User: How can a small protein grip a site that mixes exposed strand backbone, greasy patches, histidines and positively charged side chains? The target is a SprT domain-containing protein from Bacteroidales, and the binder is a 77-residue minibinder.

Target sequence: MIATIPYIENKFQEYNELIFDGKLPELPIKLSKAKTSLGQLAFKRRRTWYGRTVYSDFRLRVSTHFDLPENELEDIIIHEMIHYYIFVNRLKDKSAHGPLFRQMMKDTNIRYGRNISISRKQKELTTATQ

Starting binder: QSIKEIQVKKIAKKEGMSEEEENKFLEFINNYDDEDVPFKKMSKDEADRFFYFAFQEFKEFVDDDDDEFFMFYSAFF

Computed backbone of the complex, before any changes:
Amino acid sequence: MIATIPYIENKFQEYNELIFDGKLPELPIKLSKAKTSLGQLAFKRRRTWYGRTVYSDFRLRVSTHFDLPENELEDIIIHEMIHYYIFVNRLKDKSAHGPLFRQMMKDTNIRYGRNISISRKQKELTTATQ
Amino acid sequence: QSIKEIQVKKIAKKEGMSEEEENKFLEFINNYDDEDVPFKKMSKDEADRFFYFAFQEFKEFVDDDDDEFFMFYSAFF
């Protein structure tokens, strides 16, 4: 299965309600041709005149380079939604996949029967172009 | 000198990048978490492939005038 924008928009709404209590604001959904990532949460960072860091312009992107089972594509979308949740709620973590991300990922996997991970090996993935 | 720095310098020299462009590319590469992508264990061929693809993505995703950042679900070789 190769992701489409309508598919991702529908899954974002579904998982926002199921996992995140409907609390995630809608954001632009994009496709990418990335070969080094399955999905990306893109954003801008700026410092205000008074010194506060502001994050803005969030976009959820899914690569079309890979042809994946639907459950793996769903897990990519949820993975990026966990990052988005952390930003939206102004929560702190030590790194991109720090203790907070990992705890939320583990809880999501247990509660909802998911198989979200930190990263994937390309040997385990099928490319859409071959 | 890290694999990230070595590969970024190699590409920057090949592509004729300014110091500012090179630093932006290194910043982009640093969006890939070392815990997620085993940079220290990569072979030369794996690193060459990864950084070649990452450079193509850098050119596509990063605006010269803006601080753009990413949280990646990484796919490494």

Reply: In the starting model, the binder lays its C-terminal strand between target strands, pairing backbone with backbone, while a helix and acidic loops touch the surrounding surface. Every structure and binding effect here comes from computation, with nothing measured.

User: Taking the start as the working design, would F70→M/F72→Y make it hold the target more firmly?

Reply: No, much less firmly, by prediction. The binder's F70 and F72 sit on its strand, the first against target A42 and the second against target S37 and Q40. The mutant cannot be placed reliably, so neither swap can be singled out.

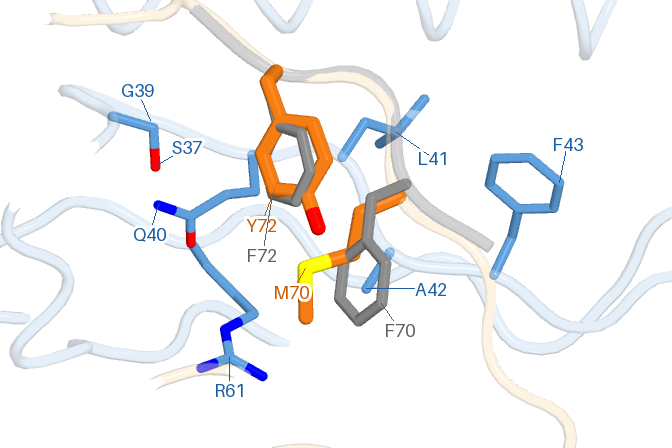
F70→M/F72→Y near target S37, Q40 and A42, with old side chains gray, new ones orange and target residues blue. In every panel, a dashed line is a polar contact in that particular model; the description keeps to bonds found in a majority of the models.

User: Does F77→L outperform the working design?

Reply: No, it is predicted to underperform. The binder's last residue rests against target Q122 either way. The flat ring may cover it better than leucine does.

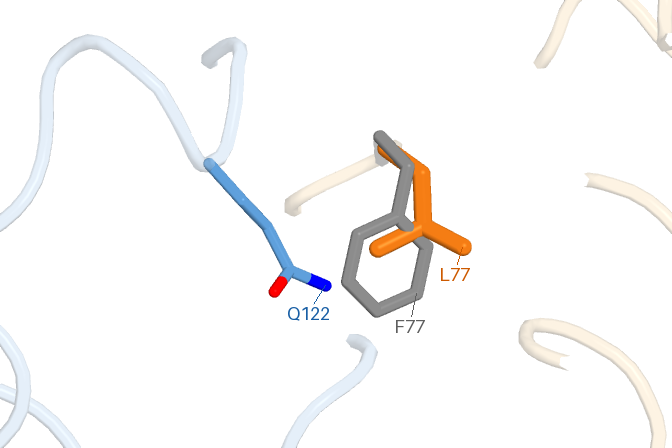
F77→L beside target Q122.

User: Does S74→Y undermine the working design?

Reply: No, it builds on it, improving predicted binding. Serine only pairs its backbone with target R120. Tyrosine keeps that pairing, adds one with target I118 and lies against target H97 and S119, probably filling space that serine leaves open. This mutant becomes the working design.

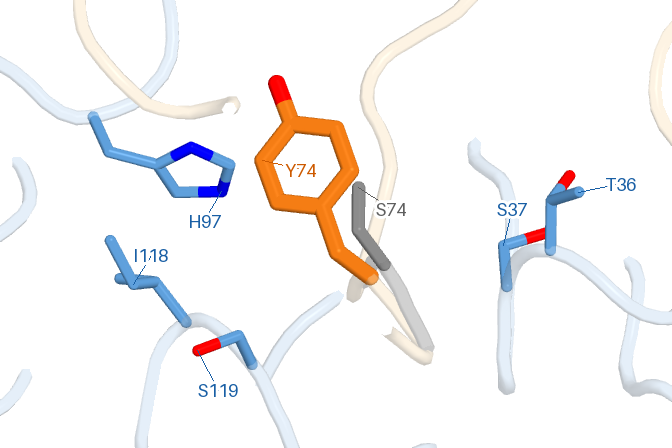
S74→Y with target H97, I118 and S119.

User: How does D36→T alter recognition of the target?

Reply: Predicted recognition worsens sharply. This loop aspartate hydrogen-bonds to target H97 and forms a salt bridge with target R102. Neutral threonine loses both and just leans on target I118, suggesting that the carboxylate anchors the loop.

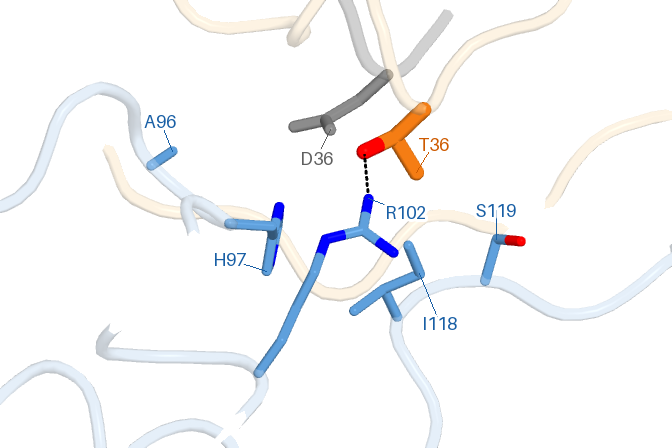
D36→T among target H97, R102 and I118.

User: Would Y73→N give a firmer hold?

Reply: No, a looser one is expected. The binder's Y73 nestles among target L38, I76, H79 and I118 and hydrogen-bonds to target S117. Asparagine bonds to target S37 and Q40 instead, and the binder shifts. It seems too small and polar for that partly greasy pocket.

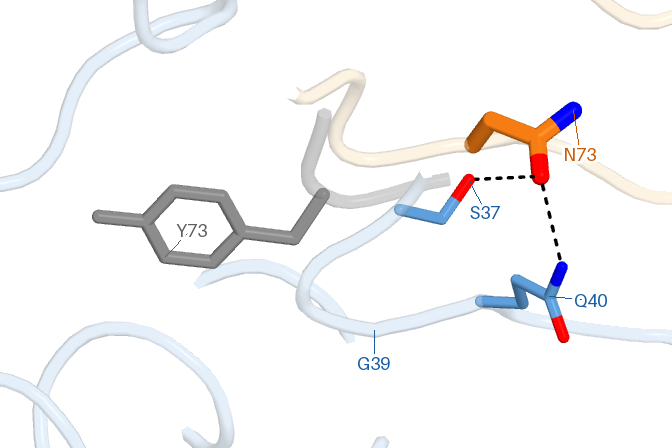
Y73→N near target S37, G39 and Q40, with the earlier binder overlaid on the mutant's pose.

User: Is F50→I/F77→L a better binder than the working design?

Reply: No, it does worse in the model. Isoleucine on the binder's helix only grazes target T36, and leucine has little contact with target K121 and Q122. F77→L is already unfavorable alone, so the part played by F50→I is unclear.

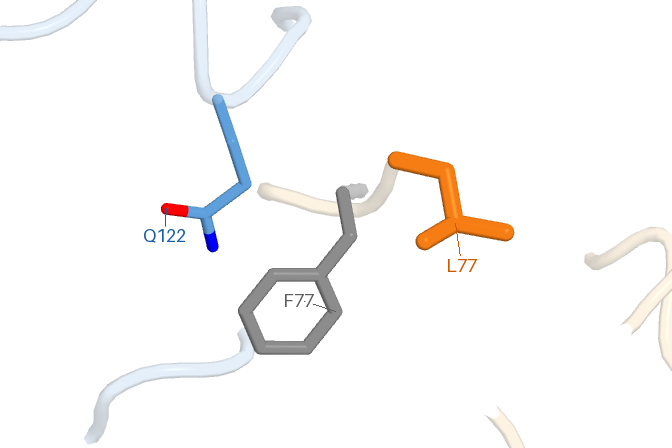
The F77→L swap of this mutant, beside target Q122.

User: Does Y73→S/A75→N erode the working design's grip?

Reply: Yes, severely, according to the prediction. No dependable pose emerges. Serine gives up the pocket-filling ring, while asparagine may crowd the spot where alanine tucks against target S37, L38 and F66. Either could be responsible.

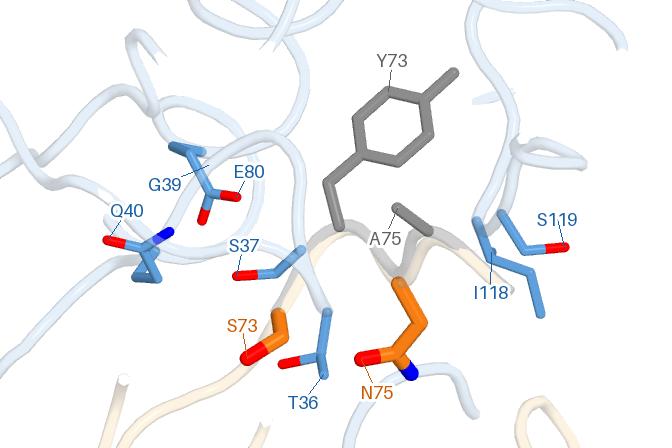
Y73→S/A75→N overlaid on the earlier design's pose, near target T36, S37, E80 and I118.

User: What does E57→D/F69→M do to recognition?

Reply: Computed recognition improves greatly. On the binder's helix, the shorter aspartate keeps glutamate's hydrogen bond to target T36 and adds bonds to the backbone of target K35 and T36. The binder's Q56 and E60 also engage that stretch. Methionine repeats phenylalanine's contacts with target F43 and R45. A snugger helix is the likelier explanation, though neither swap is tested alone. Both enter the working design.

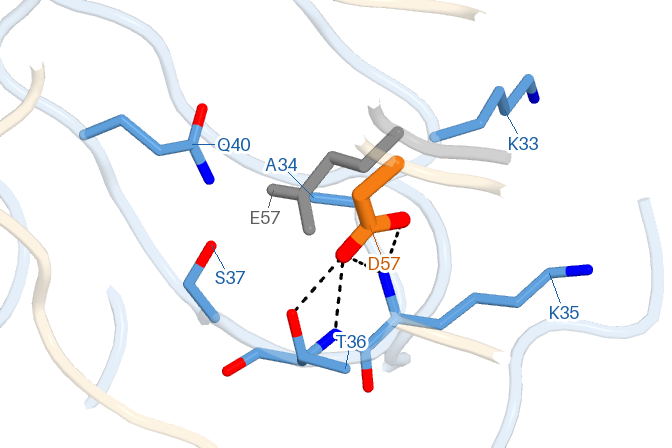
The E57→D swap beside target A34, K35 and T36.

User: With E68→D/F70→Y, would the binder hold on more firmly?

Reply: Yes, the model expects a firmer hold. The loop aspartate keeps the salt bridge to target R59 and adds one to target K44, despite approaching the target's own negatively charged D57. Tyrosine rests on target A42 as phenylalanine does. The added charge pairing may explain the gain, but the swaps come together, and both are carried forward.

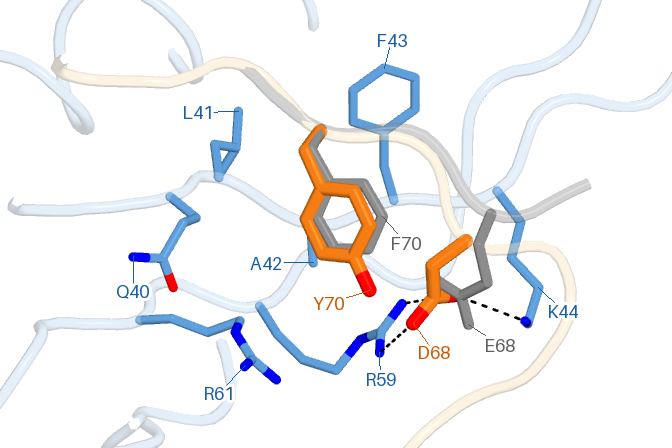
E68→D/F70→Y with target A42, K44 and R59.

User: Does F76→V/F77→H beat this working design?

Reply: No, it falls far behind in predicted binding. The binder's F76 lies on target S119 and pairs with the backbone of target R120 and Q122. Valine moves to the site by target L38 and F66 that the binder's A75 normally fills, and histidine leaves target Q122 to pair with R120. The strand's end appears to slip out of register.

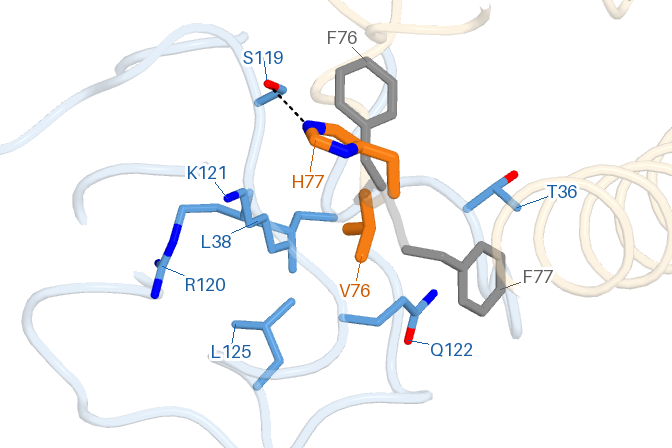
F76→V/F77→H among target L38, S119, R120 and Q122.

User: Does D36→Y/F72→I weaken the interface?

Reply: Yes, it is modelled as much weaker. Tyrosine trades aspartate's bonds to target H97 and R102 for contact with target I118. Isoleucine keeps touching target S37 but loses target Q40 and the backbone bond to target H79. Both changes could contribute.

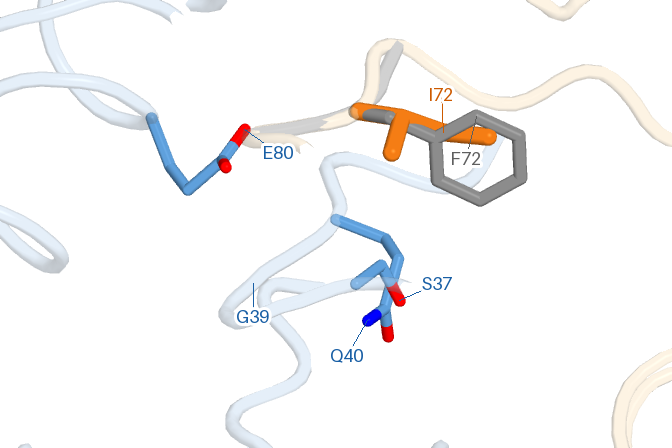
The F72→I swap near target S37, G39 and Q40.

User: How does M69→Y affect recognition?

Reply: Predicted recognition is essentially unchanged, and methionine stays. Like phenylalanine and methionine, tyrosine pairs its backbone with target F43 and lies against target F43 and R45. This position seems to accept various large side chains.

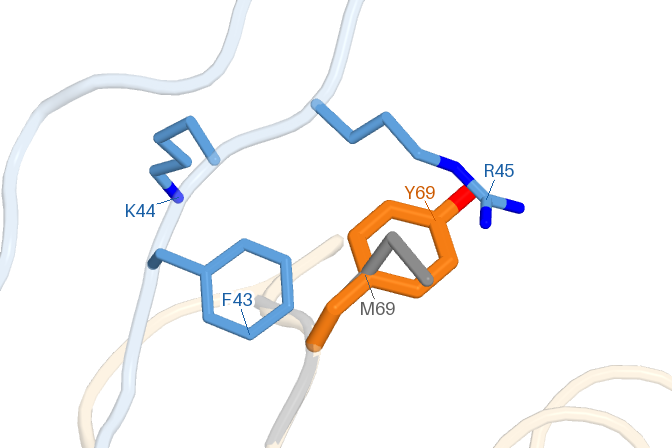
M69→Y beside target F43, K44 and R45.

User: Would E35→K/F72→S tighten the hold?

Reply: No, the computed hold is far looser. Serine hydrogen-bonds to target Q40 but gives up the ring's packing there and on target S37. Lysine in the binder's loop hardly reaches target S95, which glutamate rests on, and may be repelled by the basic surroundings. The two effects cannot be separated.

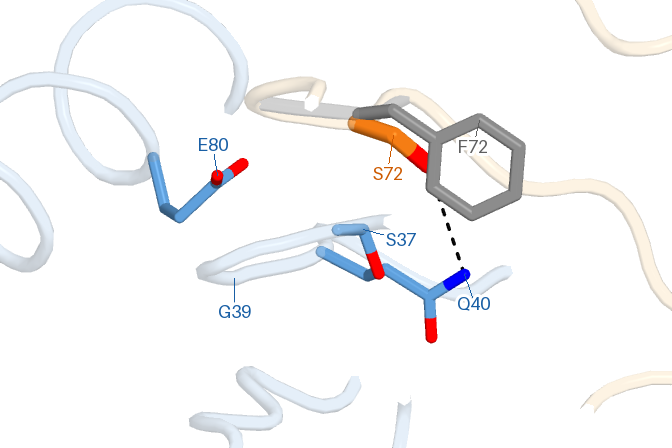
The F72→S swap near target S37, G39 and Q40.

User: Does M71→A/Y74→F surpass the working design?

Reply: No, it is predicted to bind less well. Methionine reaches into a cluster of target F43, H83, F87 and A96, of which alanine touches only H83. Phenylalanine preserves tyrosine's contacts, so the emptied hydrophobic pocket is the more plausible cause, though unproven.

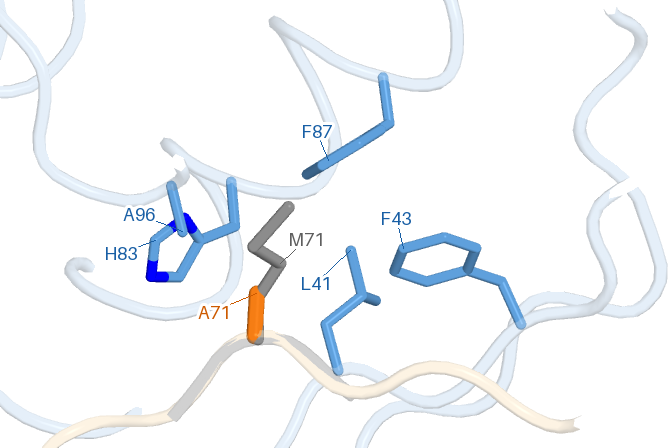
The M71→A swap among target F43, H83, F87 and A96.

User: Does F72→Y/F76→W undercut the working design?

Reply: Yes, heavily, in the prediction. Tyrosine keeps phenylalanine's contacts, and tryptophan keeps the backbone pairing while hydrogen-bonding to target S119. The binder's D33 loses target A96 and its A75 loses packing on target Q122, but the contacts do not really explain so large a drop.

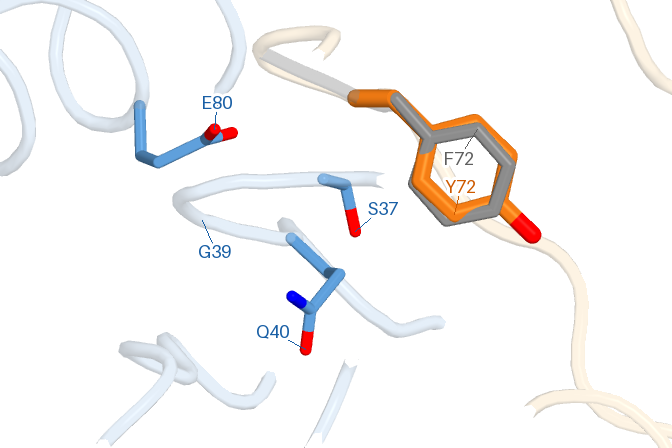
The F72→Y swap near target S37, Q40 and E80.

User: How does recognition respond to F50→Y/F77→V?

Reply: It stays about level in the model, and neither swap is kept. Tyrosine makes fuller contact with target T36, while valine only brushes target Q122. A gain might offset a loss, or both might matter little.

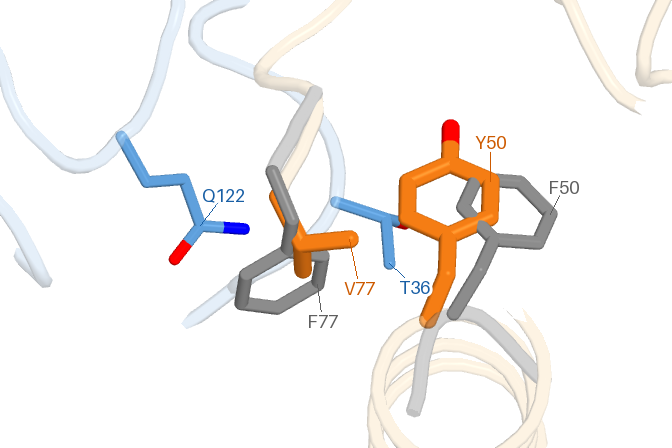
F50→Y/F77→V with target T36 and Q122.

User: Would D36→Y alone hold the target more firmly?

Reply: No, less firmly, by prediction. Tyrosine lies against target H97, R102 and I118 and even hydrogen-bonds to the first two, but it cannot form the salt bridge. As with threonine, the binder's D33 also loses its bond to target A96. Charge seems to count for more here than added surface.

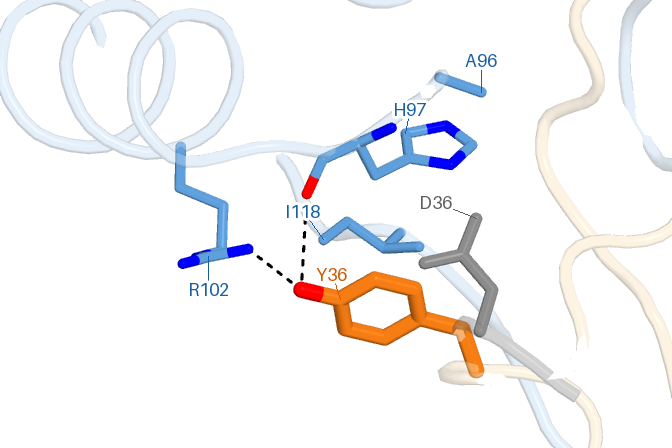
D36→Y among target A96, H97, R102 and I118.

User: Does A75→R/F77→E bind better than the working design?

Reply: No, it is expected to bind far worse. Arginine abandons alanine's niche and its backbone bond to target T36, lying instead by the like-charged target R120 and K121. Glutamate touches target Q122 and K123. Arginine probably does not fit the niche, although it is not tested alone.

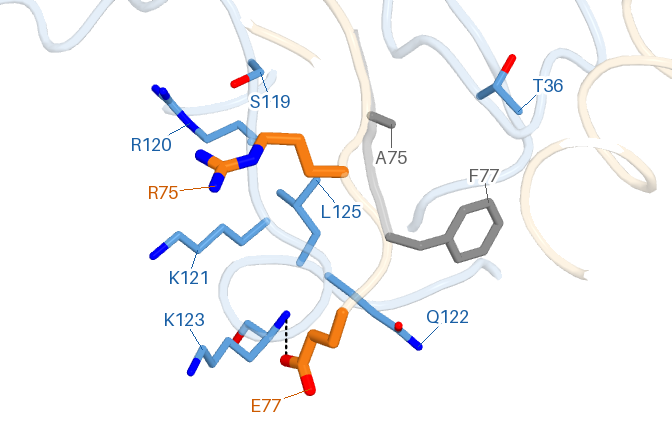
A75→R/F77→E near target T36, R120, K121, Q122 and K123.

User: Does F76→V by itself compromise the working design?

Reply: Yes, predicted binding weakens. Valine again leaves target S119 for the site by target L38 and F66, and the pose shifts. This swap is therefore enough to move the strand, suggesting that the ring helps set its register.

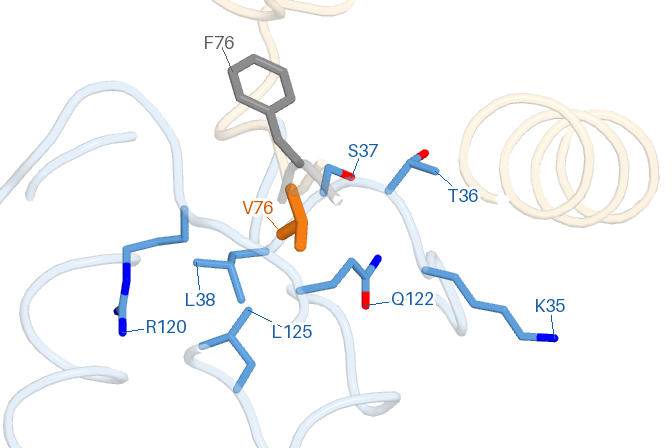
F76→V near target T36, L38, Q122 and L125.

User: Which design comes out best overall?

Reply: The one carrying E57→D/E68→D/F69→M/F70→Y/S74→Y, which is predicted to bind far better than the start, with a confidently modelled interface.

Final binder: QSIKEIQVKKIAKKEGMSEEEENKFLEFINNYDDEDVPFKKMSKDEADRFFYFAFQDFKEFVDDDDDDMYMFYYAFF

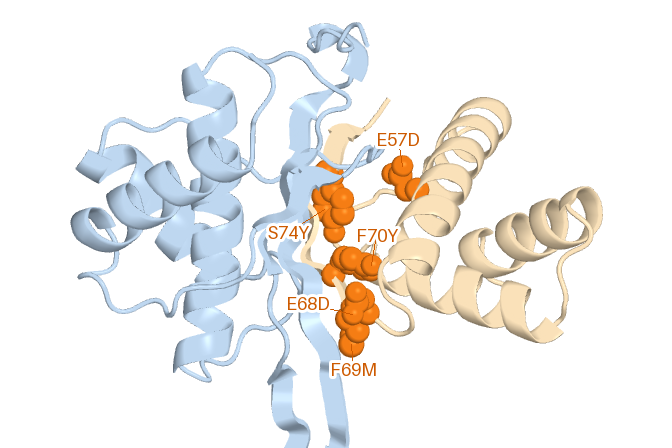
The whole final complex, with the target pale blue, the binder pale orange and side chains that differ from the start as orange spheres.

User: What does this target want from a binder?

Reply: The predictions favor a strand that pairs with the target's backbone along L38 to F43 and I118 to Q122. On the binder, they favor aromatic rings at 73, 74 and 76: Y73 in the pocket by target L38 and I76, Y74 against target H97, and F76 holding the register. Less certainly, since the evidence comes from paired swaps, they favor a long hydrophobic side chain at 71, phenylalanine at 72 and a small residue at 75. Binder position 69 is more forgiving.

Around the strand, they favor acidic side chains, most clearly the binder's D36 facing target H97 and R102. The binder's D57 against the backbone of target K35 and T36, and its D68 between target K44 and R59, probably help too. They argue against removing the charge at binder position 36, shrinking the rings at 73 or 76, putting leucine at 77, or crowding 75 with a larger side chain.